Interviewer: The target is a polyhydroxyalkanoic acid system family protein from Hyphomicrobiales, possibly just one domain of it: MAQPIVVTVSHSLGAAEAQRRIARGLEKGKTELSAVFSAFEADWKANHADLRLVALHQQVTAGLDVFDDVVRVEVSLPWYLSALQDKIAGVLKRQSEKALQIGQG

The starting binder is a nanobody, numbered sequentially along its chain rather than by an antibody scheme: QVQLVESGGALVQPGGSLRLSCAASGFTLSTYHMRWYRQAPGKEREWVAGMDTDARRTSYEDSVKGRFTISRDDARNTVYLQMNSLKPEDTAVYYCNVYRPEEYWGQGTQVTVSS

How does it sit?

Designer: It lies against the target's strands. From CDR1, H33 and R35 meet the target's acidic D65 and E74. From CDR2, D52 and R57 form salt bridges with the target's R72 and D69. Framework residues Y37, E46 and W47 cover the target's K45, H48 and D50, while CDR3 reaches its T61, S76 and N-terminus. All structures and outcomes here are computed, not measured.

Interviewer: With that design as the reference, the first candidate is D52P. What happens?

Designer: D52 rests on the target's F67 and pairs with its R72. With proline, predicted binding is far weaker, and no reliable pose emerges. Proline removes the charge and constrains the backbone, either of which could unsettle CDR2.

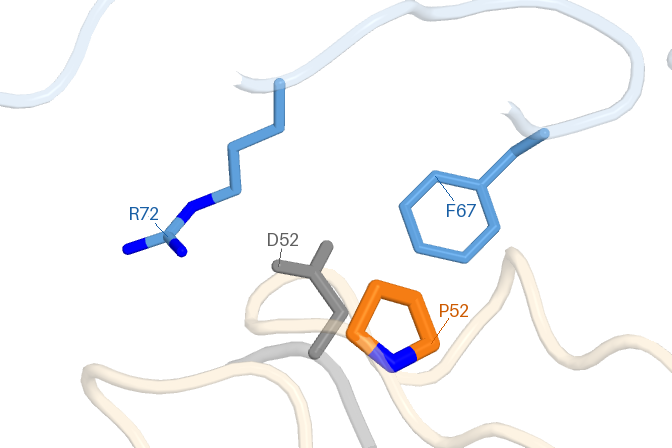
D52P beside target F67 and R72, with the old side chain gray, the new one orange and the target's residues blue. In every panel, a dashed line is a polar contact in that particular model; the text counts only contacts that most of the models share.

Interviewer: What about R57I, also in CDR2?

Designer: R57 lies against the target's F67 and V70 and forms a salt bridge with D69. Predicted affinity decreases sharply, and the binder cannot be placed with confidence. Isoleucine offers the target's D69 no polar partner, and its branched shape may fit poorly.

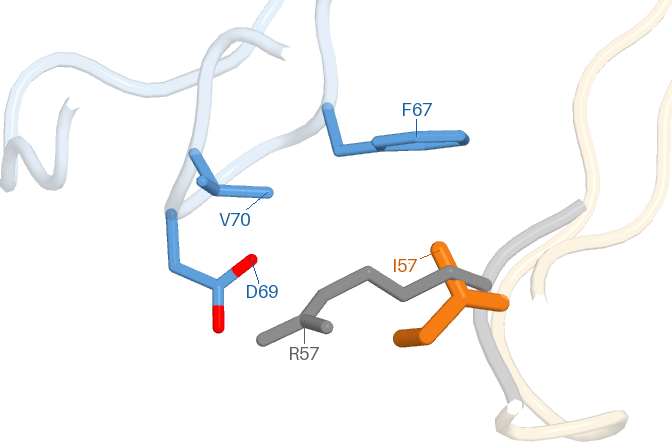
R57I laid onto the reference pose, with target F67, D69 and V70.

Interviewer: And H33R together with D52T?

Designer: H33 hydrogen-bonds to the target's D65 and touches F67 and E74, while D52 holds the target's R72. Predicted binding is weaker, with no dependable pose. Threonine cannot keep the salt bridge, and arginine might crowd the binder's R35, but their effects cannot be separated.

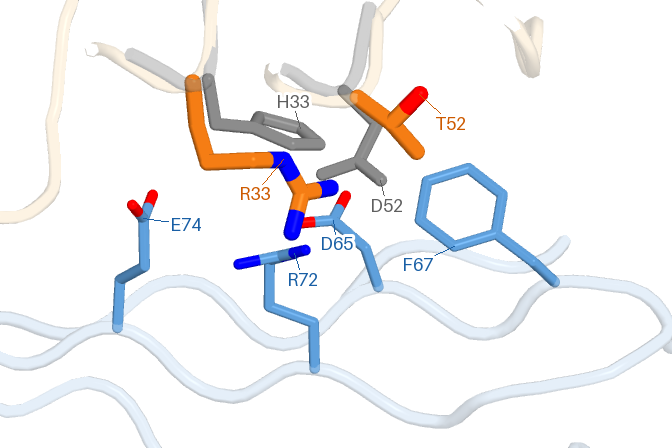
H33R and D52T laid onto the reference pose, with target D65, F67, R72 and E74.

Interviewer: What does Y99R do in CDR3?

Designer: Y99 lies across the target's T61, A62, E74, V75 and S76, and hydrogen-bonds to the backbone of A62 and G63. Predicted affinity increases, making this the reference. R99 hydrogen-bonds to the target's T61 and S76 and rests on A62 and E74, although the binder's E103 loses its backbone bond to S76. A flexible chain probably settles here more easily than a rigid ring.

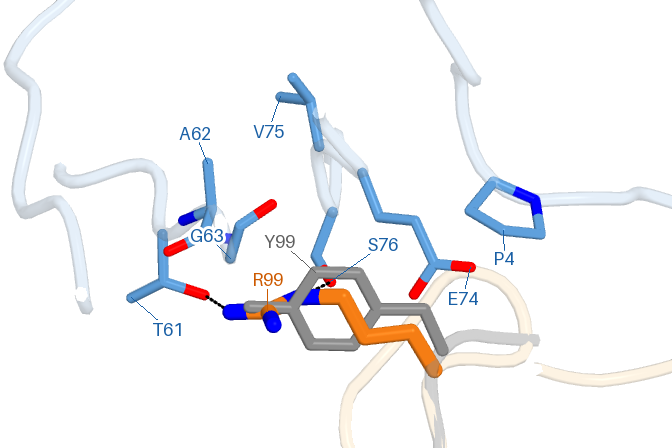
Y99R with target P4, T61, A62, G63, E74, V75 and S76.

Interviewer: How does R57Y fare on that background?

Designer: R57 still contacts the target's F67, V70 and D69. Tyrosine makes predicted binding much weaker and leaves the pose uncertain. A ring next to the target's F67 sounds attractive, but this one may be too large, and the salt bridge goes too.

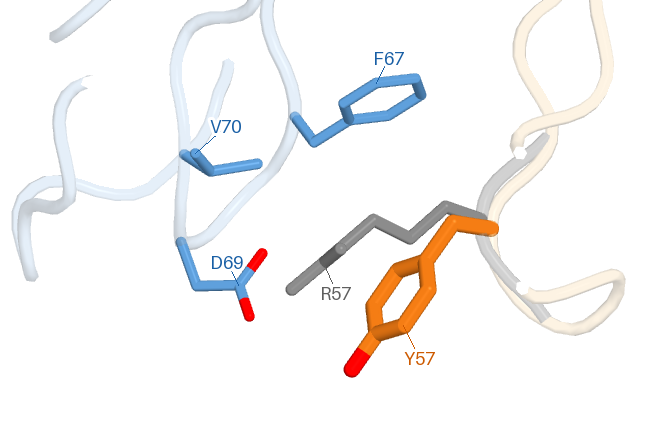
R57Y laid onto the reference pose, with target F67, D69 and V70.

Interviewer: And P101D, in CDR3?

Designer: P101 touches the target's A2 and P4, and its backbone bonds to S76. Predicted binding is stronger, so the reference now carries R99 and D101. The aspartate touches the target's A2 and makes a backbone-to-backbone hydrogen bond with L77, while the binder's R99 adds contacts with the target's T61 and V75. Releasing proline's constraint may let the loop lie more snugly.

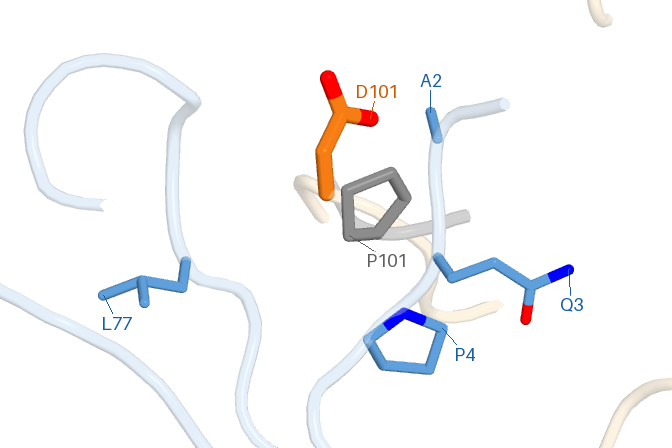
P101D with target A2, Q3, P4 and L77.

Interviewer: Suppose the same position changes again, D101L?

Designer: D101 has that contact with the target's A2 and the backbone bond with L77. Predicted affinity decreases. Leucine keeps the first and loses the second, though the binder's R99 now touches the target's P4. Simply removing proline seems insufficient, and a small polar side chain may better support the loop's shape.

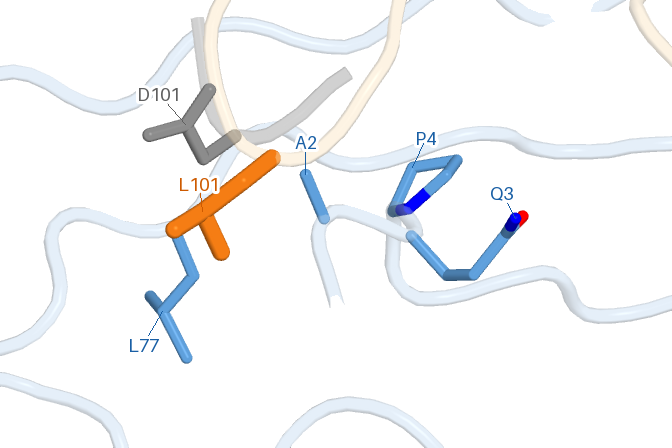
D101L with target A2, Q3, P4 and L77.

Interviewer: What about E103Y, further along CDR3?

Designer: E103 only grazes the target's T61 and S76. With tyrosine, predicted binding is weaker. Y103 hydrogen-bonds to the target's D50, and the binder's Y37 gains a bond to the target's H48, but D101 loses its backbone bond with the target's L77. The new bonds may come at the cost of displacing CDR3.

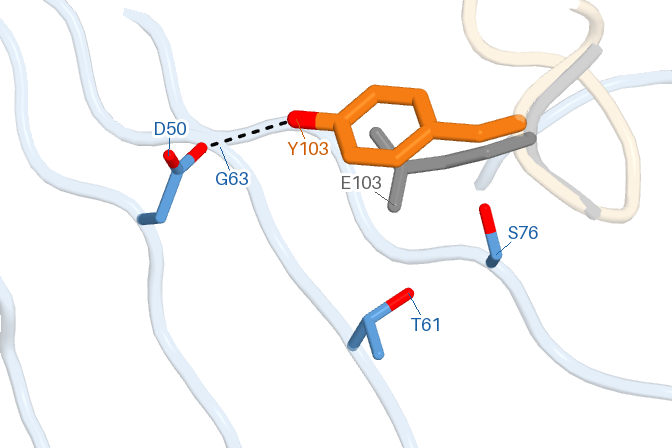
E103Y with target D50, T61, G63 and S76.

Interviewer: The next candidate combines R35G and R99P. What follows?

Designer: R35 forms salt bridges with the target's D65 and E74. R99 bonds to the target's T61, A62 and S76 and lies against E74 and V75. Predicted affinity decreases steeply, and no convincing pose remains. Glycine strips away a charged partner and proline could distort CDR3, so either might be responsible.

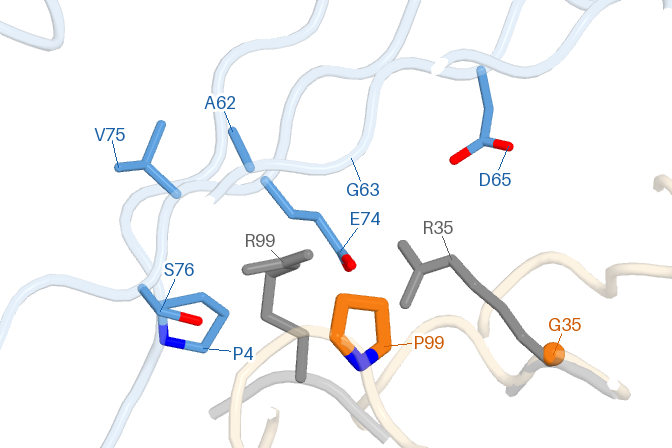
R35G and R99P laid onto the reference pose, with target P4, A62, G63, D65, E74, V75 and S76.

Interviewer: And R35L alone?

Designer: The same salt bridges to the target's D65 and E74 are involved. Predicted binding is far weaker, again without a trustworthy pose. This time the change is isolated, suggesting that the acidic patch needs a positive partner and that hydrophobic bulk cannot substitute.

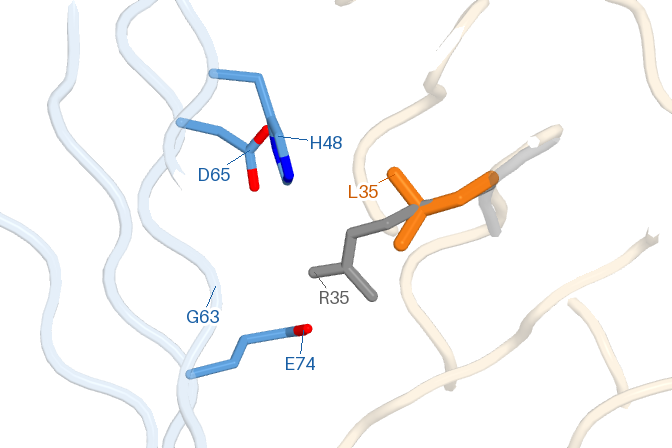
R35L laid onto the reference pose, with target H48, G63, D65 and E74.

Interviewer: How about R57H with R99L?

Designer: R57 touches the target's F67 and V70 and pairs with D69, while R99 has its hydrogen bonds to the target's T61, A62 and S76. Predicted affinity increases, and both changes join D101 in the reference. H57 stays on the target's F67 and hydrogen-bonds to D69. L99 nestles against the target's A62, E74 and S76.

Elsewhere, the binder's Y32, R35 and D52 gain packing against the target's P4, H48 and R72 respectively, while D101 loses its bond with the target's L77, so that bond is apparently dispensable. Shorter side chains may let the surfaces settle together, but neither change can take the credit alone.

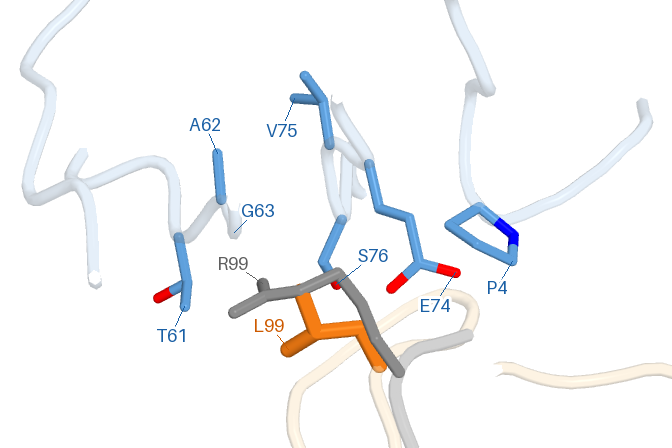
R99L with target P4, T61, A62, G63, E74, V75 and S76.

Interviewer: What do H57N and S59N do together in CDR2?

Designer: H57 contacts the target's F67 and D69, while S59 just brushes its D65 and F67. Predicted binding is about the same, so the reference stays. N57 keeps the contact with the target's F67 but lacks the D69 bond. N59 hydrogen-bonds to the target's D65 and N47 backbone, and rests on F67. Gains at one position may offset the loss at the other.

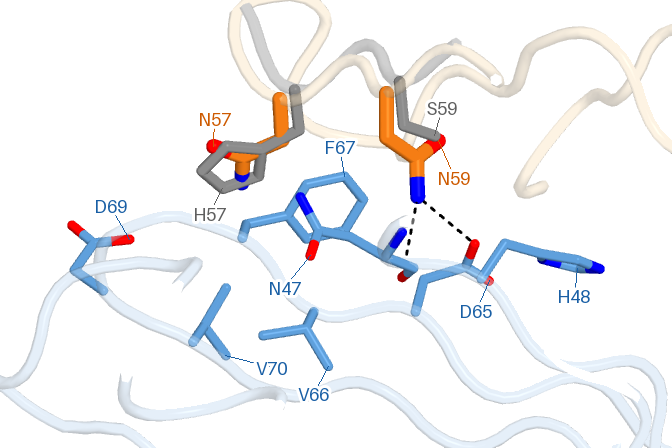
H57N and S59N with target N47, H48, D65, V66, F67, D69 and V70.

Interviewer: And L99Y, restoring the starting residue?

Designer: L99 sits against the target's A62, E74 and S76. Predicted binding becomes much weaker. Tyrosine touches the target's P4, T61 and A62 and bonds to the A62 backbone, and the binder's E46 gains a salt bridge with the target's K45. However, the binder's D101 and E102 lose their backbone bonds to the target's S76. The ring probably pushes CDR3 out of position.

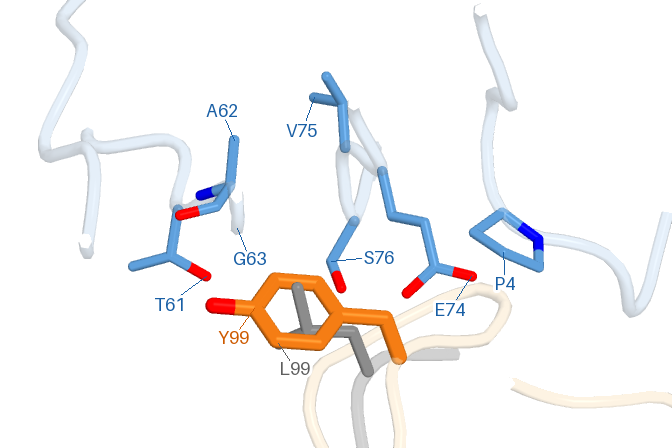
L99Y with target P4, T61, A62, G63, E74, V75 and S76.

Interviewer: What about H33F in CDR1?

Designer: In the reference, H33 leans on the target's D65 and E74. Predicted affinity is essentially unchanged, and histidine stays. Phenylalanine contacts the target's D65, F67 and R72, which suggests that a ring can serve here without hydrogen bonding.

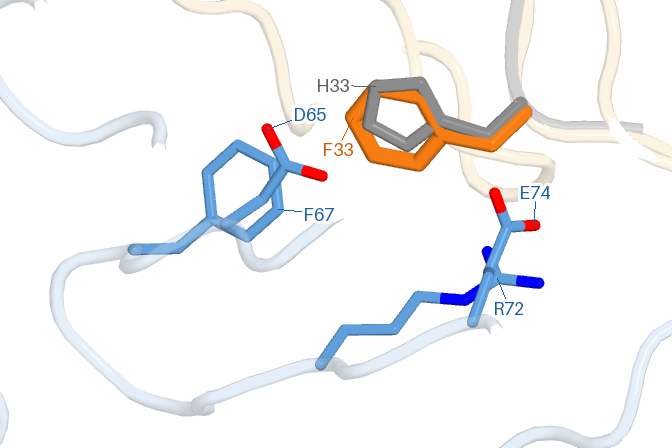
H33F with target D65, F67, R72 and E74.

Interviewer: And L99W?

Designer: This replaces leucine's contacts with the target's A62, E74 and S76. Predicted affinity decreases greatly, and no pose is well supported. Together with tyrosine's result, that suggests little room for a large, rigid ring.

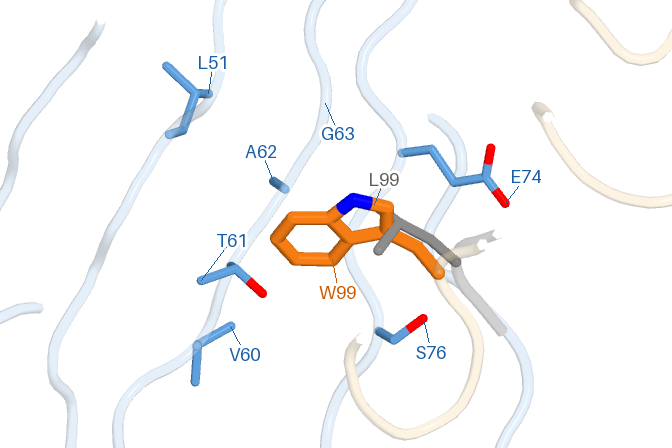
L99W laid out with target L51, V60, T61, A62, G63, E74 and S76.

Interviewer: What does E102S do in CDR3?

Designer: E102 bonds to the target's S76 through its own backbone. Predicted binding holds about level, and the change is not carried forward. Serine keeps that bond, so the side chain probably matters little.

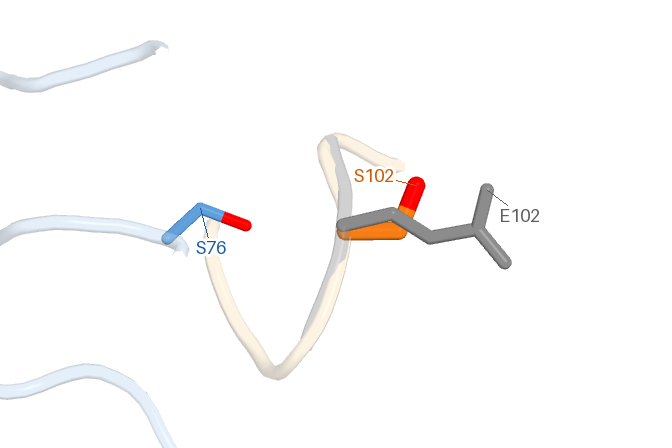
E102S with target S76.

Interviewer: Which design comes out best overall?

Designer: The one carrying R57H, Y99L and P101D relative to the start. Its predicted binding is far stronger and its modelled interface is confident, though whether it really binds is unknown. Its sequence is: QVQLVESGGALVQPGGSLRLSCAASGFTLSTYHMRWYRQAPGKEREWVAGMDTDARHTSYEDSVKGRFTISRDDARNTVYLQMNSLKPEDTAVYYCNVLRDEEYWGQGTQVTVSS

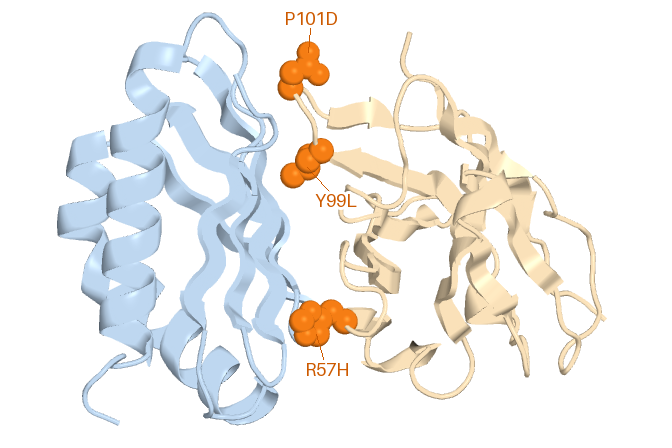
The whole final complex, with the target pale blue, the binder pale orange and the side chains that differ from the start as orange spheres.

Interviewer: So what does this target want from a binder?

Designer: The predictions favor complementary charges across the strands: binder R35 facing the target's D65 and E74, and binder D52 facing its R72. Framework Y37 and W47 cover the target's D50, K45 and H48, though neither is varied here. Position 33 accepts histidine or phenylalanine. At 57, a compact polar residue beside the target's F67 looks suitable, with the caveat that histidine and asparagine each appear only alongside another change.

In CDR3, they favor a nonaromatic side chain at 99, leucine in the best design, and aspartate over proline or leucine at 101. The backbone of residues 100 to 102 should stay within bonding reach of the target's S76. The changes to avoid are removing the charge at 35, proline at 52, isoleucine or tyrosine at 57, large aromatic rings at 99 and tyrosine at 103.